Single and paired changes in a minibinder designed against DNA-binding protein HU 1

The target is DNA-binding protein HU 1 from Acidobacteriota.

Target sequence: MSKTAKPETLGIPELAAALADANDLTKARAKAILDGLRDEIVNALLADKRVNMFGLGTFEVRATKEKMGRNPKTGESIKIPAGRKAVFKAAKGLKDQL

Starting binder sequence: SPAFEFEMPLPGPGGDADMSYEELAQNYRDNIDELRELLEQDGLSDDERVMIALLIEIAKAFLRRVEAEIEADQ

Structure prediction before any mutation:
């Protein structure tokens, strides 16, 4: 199956297990807490709010890059925002810490 | 020093006005596939893996919201 030495994989299920162990929770309860965190981040983004997760990065909302089009009636180049995007920016010092 | 950035369209009101719900759903599926492939690369730090896993979960949440809208229009 896994053909290599098992690298440490830290997906959401593995995080839930680690948090459960560290906090005397069941894995199911730890997963429910992580699901709640995800949902709160999603809700904040939908409300145009910024979420700063110190040490990891920032989620924010930005207008979709405008497409350069031409108004066929005036001939002017126009910027038409296509919508909004959720953008994650990793913290600057995420990799380098000694 | 450029930081890692990742973008996804927002679903729902005030989201991408030029994308249909079906186009949004496909975009989120593509985002999830890209992030899963990225997650399988060697050399990722633990923090990078956590970050990518969280992005996958957020993309899944956006996808579920859009799929619910498609189903509600049935």
């Amino acid at each position: 199956m896994s053909k290599t030495a098992k690298p440490e994989t830290l997906g959401i299920p593995e995080l839930a297990a680690a948090l459960a162990d560290a906090n005397d929770l069941t894995k199911a309860r730890a997963k429910a807490i992580l699901d709640g965190l995800r949902d709160e981040i999603v809700n904040a983004l939908l409300a145009d709010k910024r979420v700063n997760m110190f040490g990891l990065g920032t989620f924010e909302v930005r207008a979709t890059k405008e497409k350069m089009g031409r108004n066929p009636k005036t001939g002017e180049s126009i910027k038409i925002p296509a919508g909004r995007k959720a953008v994650f920016k990793a913290a600057k010092g995420l990799k380098d810490q000694l | 020093s450029p930081a890692f950035e990742f973008e996804m369209p927002l679903p729902g009101p005030g989201g991408d006005a030029d994308m249909s719900y079906e186009e949004l759903a496909q975009n989120y599926r593509d985002n999830i596939d890209e992030l899963r492939e990225l997650l399988e690369q060697d050399g990722l730090s633990d923090d990078e893996r956590v970050m990518i896993a969280l992005l996958i979960e957020i993309a899944k949440a956006f996808l579920r919201r859009v799929e619910a809208e498609i189903e509600a229009d049935q």

All structures and shifts in binding described here are computer predictions, not measurements.

The binder change p.Leu10Arg is predicted to weaken binding greatly. Leu10, in a loop, rests against target Leu45, Val61, Arg84, Lys85 and Ala86 and forms a backbone hydrogen bond with Arg84. With arginine, the binder cannot be placed reliably. A long cation probably suits neither the nonpolar surface nor its basic neighbours.

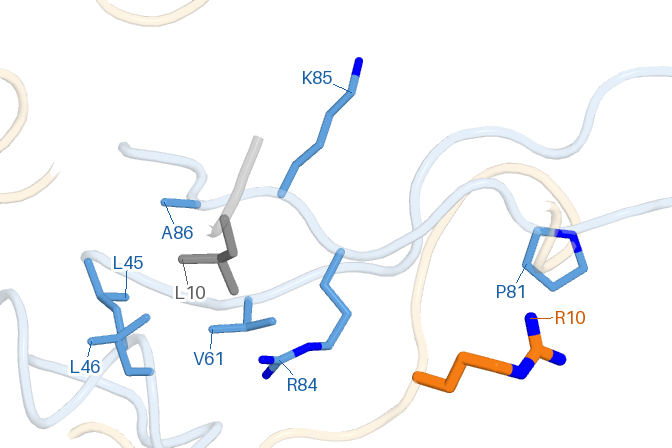
Binder p.Leu10Arg overlaid on the earlier pose near target Leu45, Val61 and Arg84 to Ala86, with the old side chain gray, the new one orange and target residues blue. Each close-up shows one of several predicted models, with close polar atoms joined by dashes; the text counts only contacts that most of the models share.

Variant p.Leu54Gln+p.Glu57Asp, in the binder's second helix, scores below the starting design. Leu54 lies against target Ile41 and Phe59, whereas glutamine only grazes Ile12 and Leu15. Asp57 preserves the glutamate's salt bridge to target Arg38, so lost hydrophobic contact at position 54 is the likelier cause.

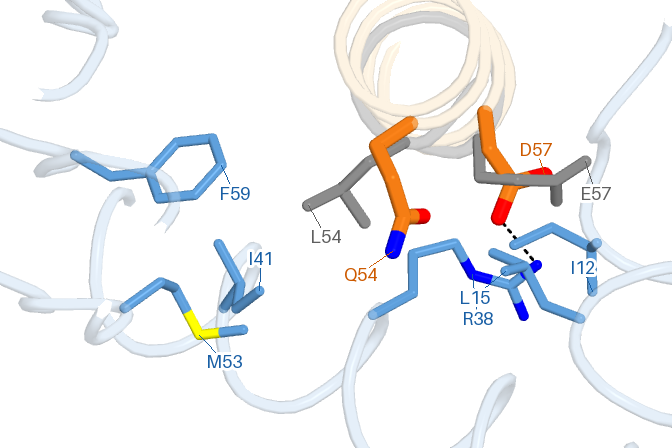
Binder p.Leu54Gln+p.Glu57Asp with target Ile12, Leu15, Arg38, Ile41 and Phe59.

With p.Leu55Asn+p.Ala61Met, computed binding goes down sharply. In the same helix, Leu55 contacts target Phe88 and Ala61 just reaches target Arg38 and Val42. The variant's placement is uncertain; a polar amide beside an aromatic ring, added bulk at position 61, or both could be responsible.

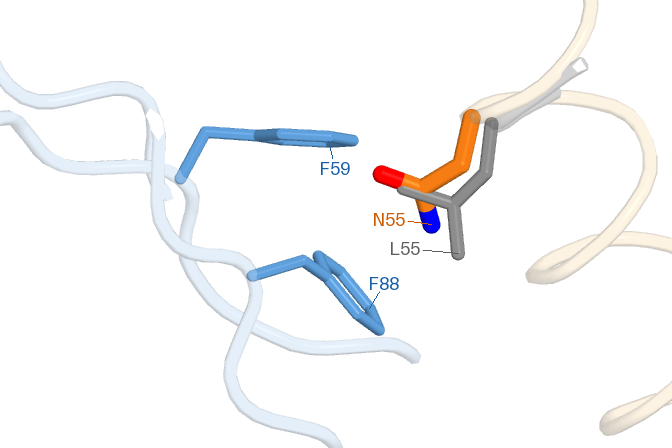
Binder p.Leu55Asn overlaid on the earlier pose beside target Phe59 and Phe88.

The change p.Met8Glu is predicted to impair binding severely. Met8 belongs to the binder strand that pairs with a target strand, and its backbone hydrogen-bonds to target Ala86. No dependable complex emerges with glutamate. Since both residues offer the same backbone groups, the side chain presumably matters, perhaps through the cost of burying a charge.

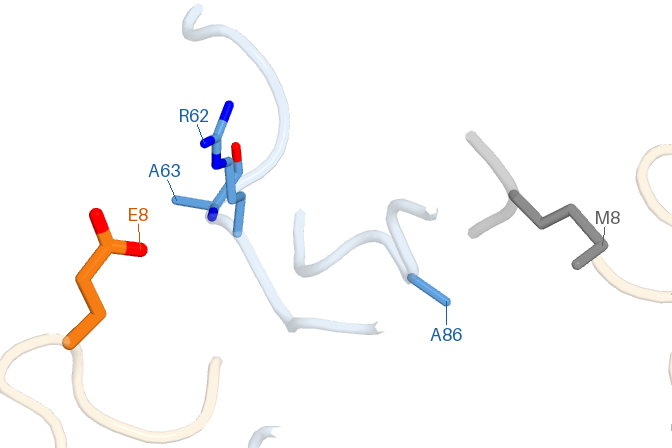
Binder p.Met8Glu overlaid on the earlier pose near target Arg62, Ala63 and Ala86.

Variant p.Phe6Leu+p.Glu57Lys scores far below the starting design. Binder Phe6 pairs its backbone with target Phe88, while Glu57 contacts target Ile12 and forms the Arg38 salt bridge. The new arrangement is unresolved, but lysine would replace that attraction with repulsion, a plausible explanation that this pair cannot isolate.

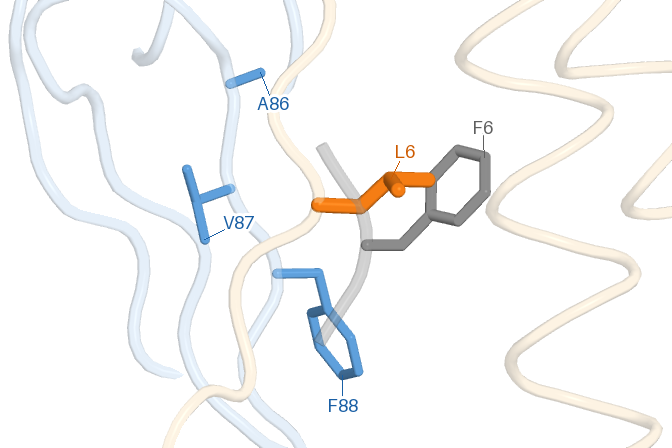
Binder p.Phe6Leu overlaid on the earlier pose beside target Ala86, Val87 and Phe88.

Computed binding goes down steeply with p.Ala61Leu alone, and the model settles on no trustworthy arrangement. Alanine's light contact with target Arg38 and Val42 might look like room to fill, but the result suggests that the binder helix sits too close for a larger side chain.

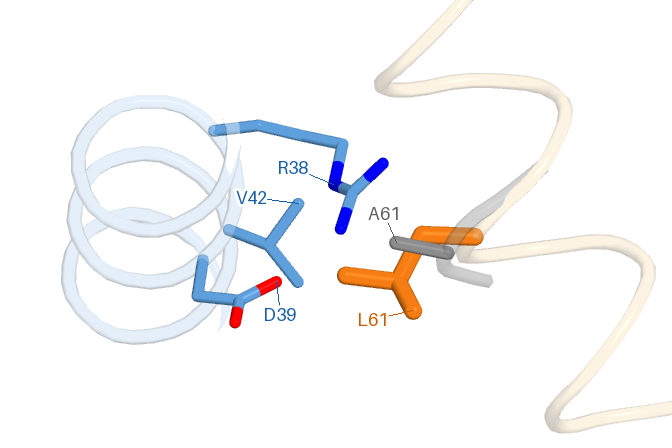
Binder p.Ala61Leu with target Arg38, Asp39 and Val42.

The pair p.Leu10Ala+p.Arg65Ile is predicted to weaken binding substantially and leaves the binder's position in doubt. Alanine would remove most of Leu10's reach toward target Leu45 and Val61, while isoleucine shortens a helix side chain that rests on target Leu46. Either loss could contribute.

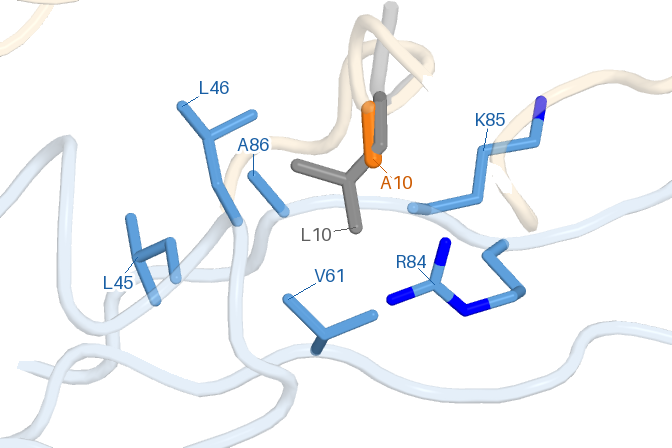
Binder p.Leu10Ala with target Leu45, Leu46, Val61 and Arg84 to Ala86.

Variant p.Gly14Lys scores above the starting design and becomes the working design. Neither residue at this loop position contacts the target consistently. Elsewhere, binder Pro11 gains a backbone hydrogen bond to target Arg84, Phe62 gains target Leu45 and Leu46, and Ile58 loses target Val42. The benefit seems indirect, perhaps because replacing flexible glycine restricts the loop.

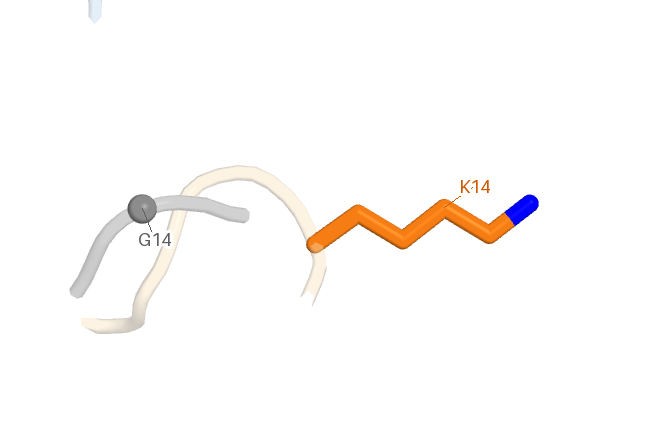
Binder p.Gly14Lys, with the preceding binder overlaid on the variant's pose and no target residue near enough to show.

Adding p.Pro13Ile+p.Glu57Asp is predicted to strengthen binding, and both changes join the working design. Loop residue Pro13 has no regular partner, whereas isoleucine reaches target Arg84. Asp57 retains the Ile12 contact and Arg38 salt bridge, although it lies near the like-charged target Asp35. The new loop contact may explain the gain, but neither change is tested alone.

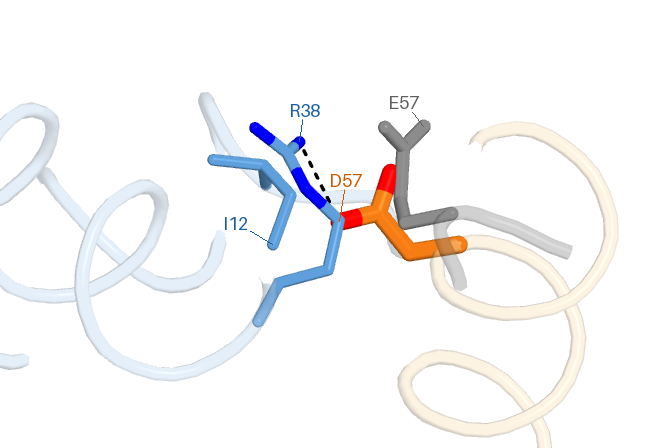
Binder p.Glu57Asp with target Ile12 and Arg38.

With p.Ser1Arg+p.Phe6Val, computed binding goes down markedly. The binder's terminal serine brushes target Lys95 and Asp96; arginine finds no lasting partner. Val6 keeps the backbone bond to target Phe88, but binder Glu48 loses target Leu98 and Arg65 loses target Leu46. These distant losses suggest a shifted fit, without showing which change causes it.

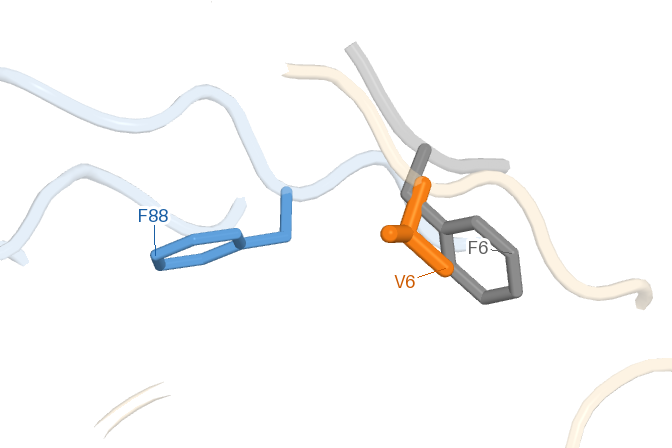
Binder p.Phe6Val beside target Phe88.

Variant p.Glu40Gln+p.Ala61Phe scores well below the working design. Position 40, in the first helix, gives up a faint contact with target Lys6. Phe61 touches target Val42 as well as alanine's partner Arg38, and binder Ala53 gains target Gly11, yet binder Glu48, Phe62 and Arg65 lose target Leu98, Leu45 and Leu46, respectively. As with leucine, bulk at position 61 may displace the helix.

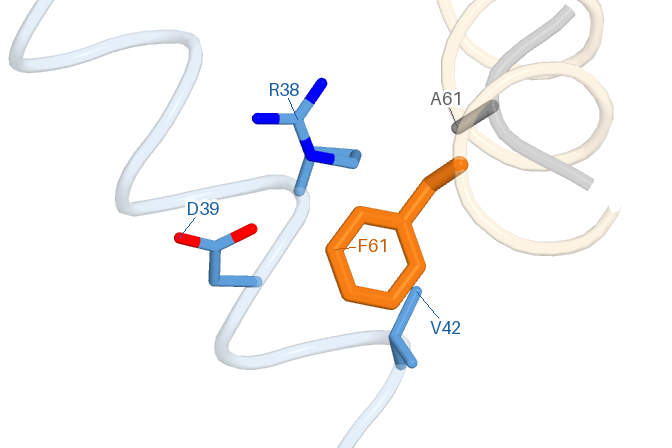
Binder p.Ala61Phe with target Arg38, Asp39 and Val42.

The change p.Phe4Leu is predicted to impair binding. Phe4, just before the binder strand, nestles against target Phe88, Ala90 and Leu98. Leucine keeps only the backbone hydrogen bond to Ala90, suggesting that this hydrophobic patch needs the ring's breadth.

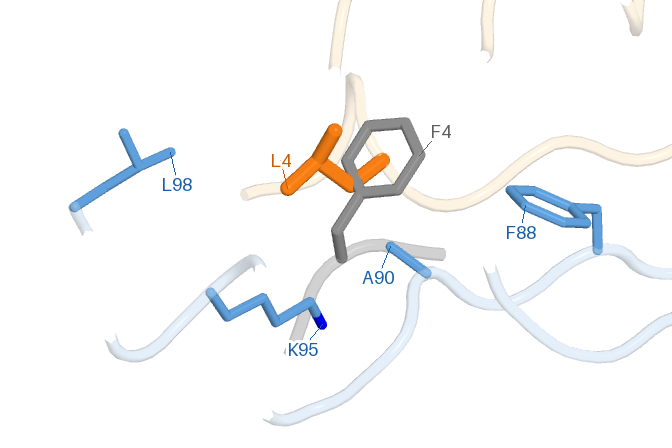
Binder p.Phe4Leu with target Phe88, Ala90, Lys95 and Leu98.

Computed binding goes up with p.Asp18Asn+p.Glu48Gln, and the pair enters the working design. Loop position 18 stays peripheral, its light contacts with target Pro81 to Gly83 narrowing to Ala82. In the second helix, Glu48 lies against target Leu94, Gln97 and Leu98; glutamine keeps Leu94 and hydrogen-bonds to the backbone of Leu94 and Asp96. An amide can donate to backbone carbonyls, unlike a carboxylate, which may explain the gain, although the changes are not separated. Binder Met8, Met51 and Ala53 also gain target Ala86, Ala90 and Gly11, respectively.

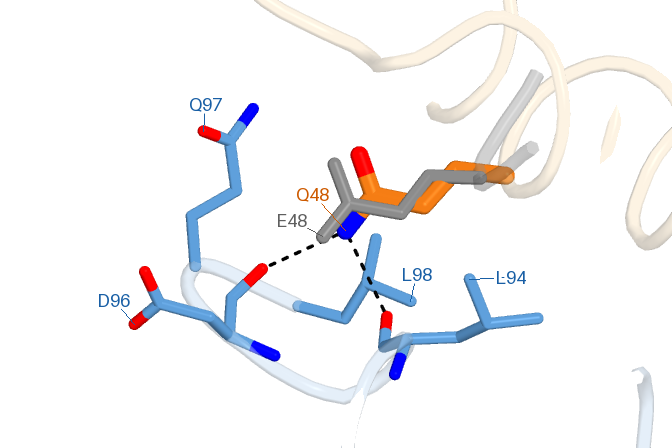
Binder p.Glu48Gln with target Leu94, Asp96, Gln97 and Leu98.

Variant p.Glu5Asp+p.Asp42His scores below the working design. Strand residue Glu5 lies along target Lys89, which the shorter aspartate hardly reaches, while loop position 42 stays clear of the target. Binder Met19 gains target Pro81, but Phe4 loses its backbone bond to target Ala90 and Asp47 loses target Leu94. Aspartate's poor strand propensity may loosen the pairing.

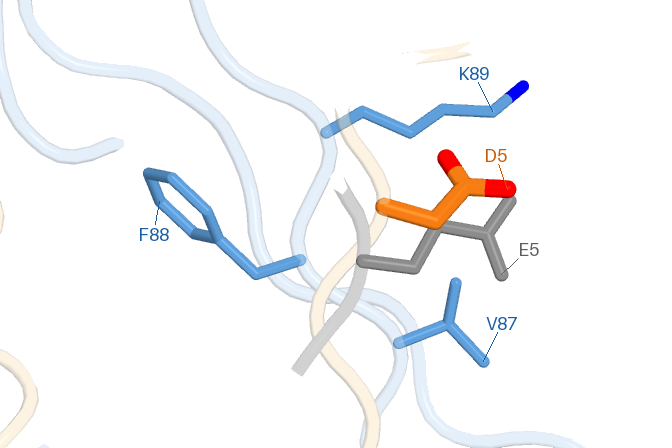
Binder p.Glu5Asp with target Val87, Phe88 and Lys89.

The pair p.Glu5Gln+p.Phe6Leu leaves computed binding essentially unchanged and is not carried forward. Gln5 retains target Lys89 and adds Val87. Leu6 keeps the backbone bond to target Phe88 but loses the side-chain contact, and binder Met8 loses its side-chain contact with target Ala86. Gains and losses may cancel. Leucine's tolerance here points toward Lys57 as the liability in p.Phe6Leu+p.Glu57Lys, though the backgrounds differ.

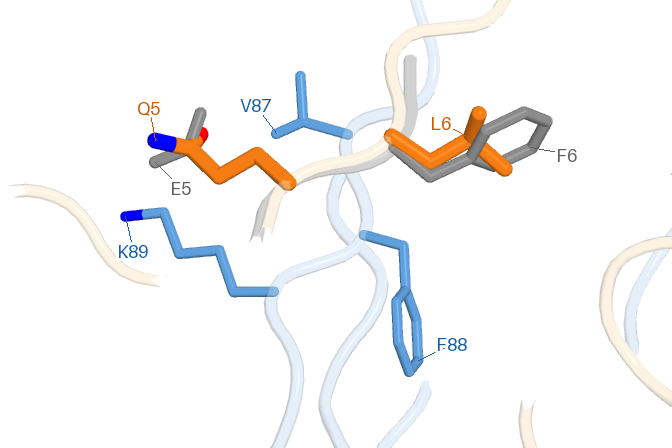
Binder p.Glu5Gln+p.Phe6Leu with target Val87, Phe88 and Lys89.

Variant p.Phe6His+p.Met8Leu is predicted to weaken binding drastically. The original strand residues meet target Phe88 and Ala86, respectively, through both backbone and side chain; the variant yields no credible complex. Histidine is more polar than phenylalanine and leucine is branched where methionine is flexible, so either could disturb the fit.

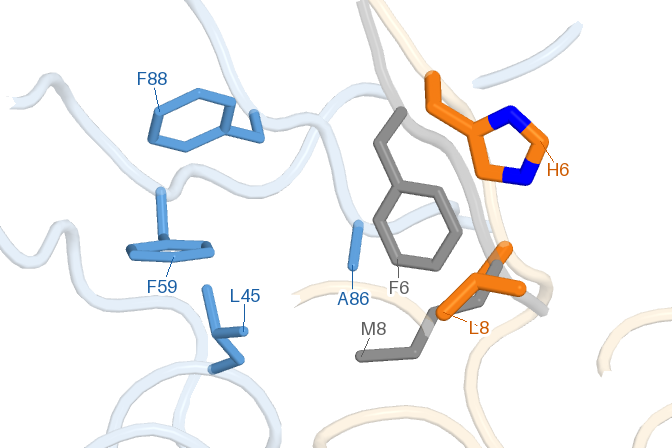
Binder p.Phe6His+p.Met8Leu with target Leu45, Phe59, Ala86 and Phe88.

With p.Leu10Phe, computed binding goes down heavily and the docking becomes unreliable. Leucine fits against target Val61 and Arg84 to Ala86. Together with the arginine and alanine variants, this suggests that the site selects for size and shape as well as hydrophobicity.

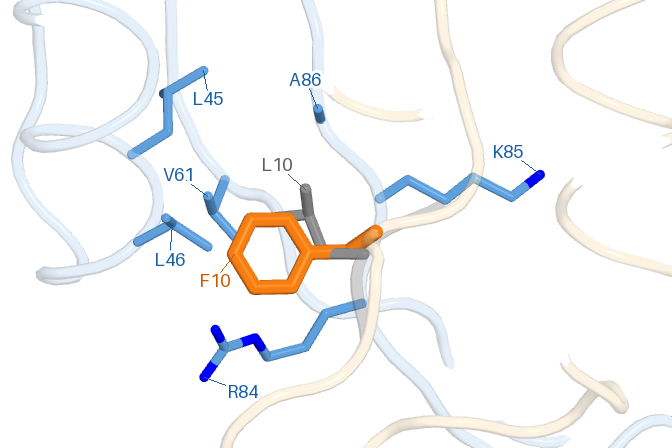
Binder p.Leu10Phe overlaid on the earlier pose near target Leu45, Val61 and Arg84 to Ala86.

The change p.Asp47Val, in the second helix, is predicted to impair binding. Both residues touch target Leu94, and binder Met51 and Leu54 even gain target Leu56 and Ile41, respectively. The contacts do not explain the decline.

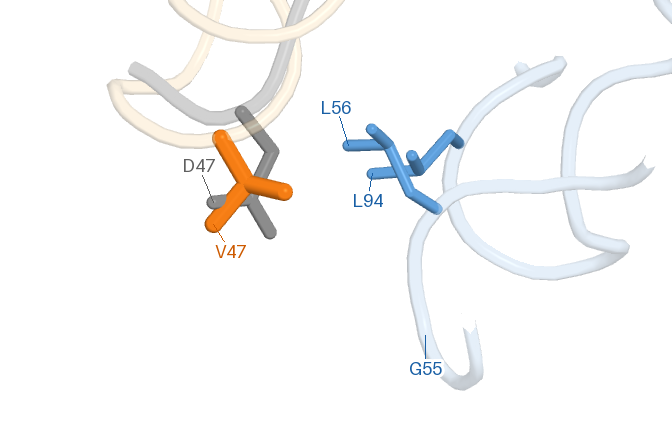
Binder p.Asp47Val with target Gly55, Leu56 and Leu94.

Variant p.Met8Phe+p.Pro9Val scores far below the working design, with no well-defined complex. Met8 sits against target Ala86, and its strand neighbour Pro9 skims target Arg84 and Lys85. A rigid ring may not fit methionine's space, or losing proline may reshape the strand's end.

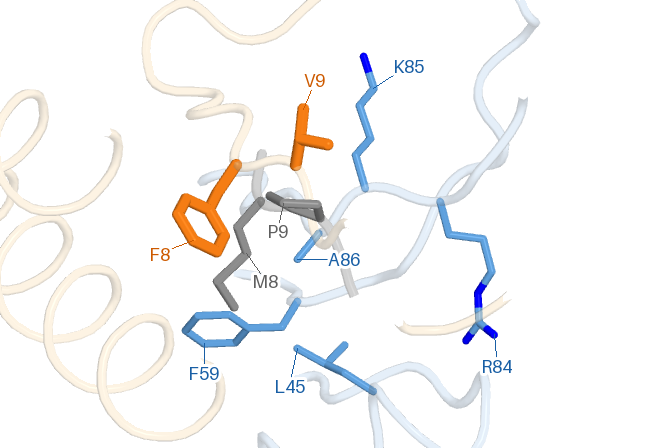
Binder p.Met8Phe+p.Pro9Val overlaid on the earlier pose near target Leu45, Phe59 and Arg84 to Ala86.

The best design overall carries p.Pro13Ile+p.Gly14Lys+p.Asp18Asn+p.Glu48Gln+p.Glu57Asp. It scores far above the starting design, and its interface is modelled with confidence.

Final binder sequence: SPAFEFEMPLPGIKGDANMSYEELAQNYRDNIDELRELLEQDGLSDDQRVMIALLIDIAKAFLRRVEAEIEADQ

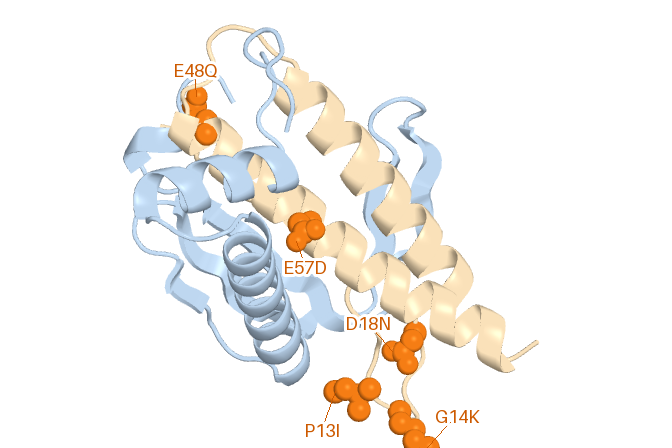
The whole final complex, with the target pale blue, the binder pale orange and side chains that differ from the start shown as orange spheres.

For this target, the predictions favor backbone pairing of binder positions 4, 6, 8 and 10 with target Ala90, Phe88, Ala86 and Arg84. They prefer an aromatic ring at 4, glutamate or glutamine at 5, phenylalanine or possibly leucine at 6, methionine at 8 and leucine at 10. The following loop accommodates Ile13 and Lys14, the latter apparently helping indirectly.

On the binder's second helix, the favored design presents hydrophobic Val50, Met51, Leu54, Leu55, Ile58 and Phe62 to a nonpolar target surface that includes Leu15, Ile41, Val42, Met53, Phe59 and Phe88. It keeps aspartate at 47, an amide at 48 for the target backbone around Leu94, an acid at 57 opposite target Arg38 and a small residue at 61. The predictions argue against charge at 8 or 10, resizing Leu10 and bulk at 61 and, on evidence from paired changes only, against polar residues at 54 or 55 and a positive charge at 57.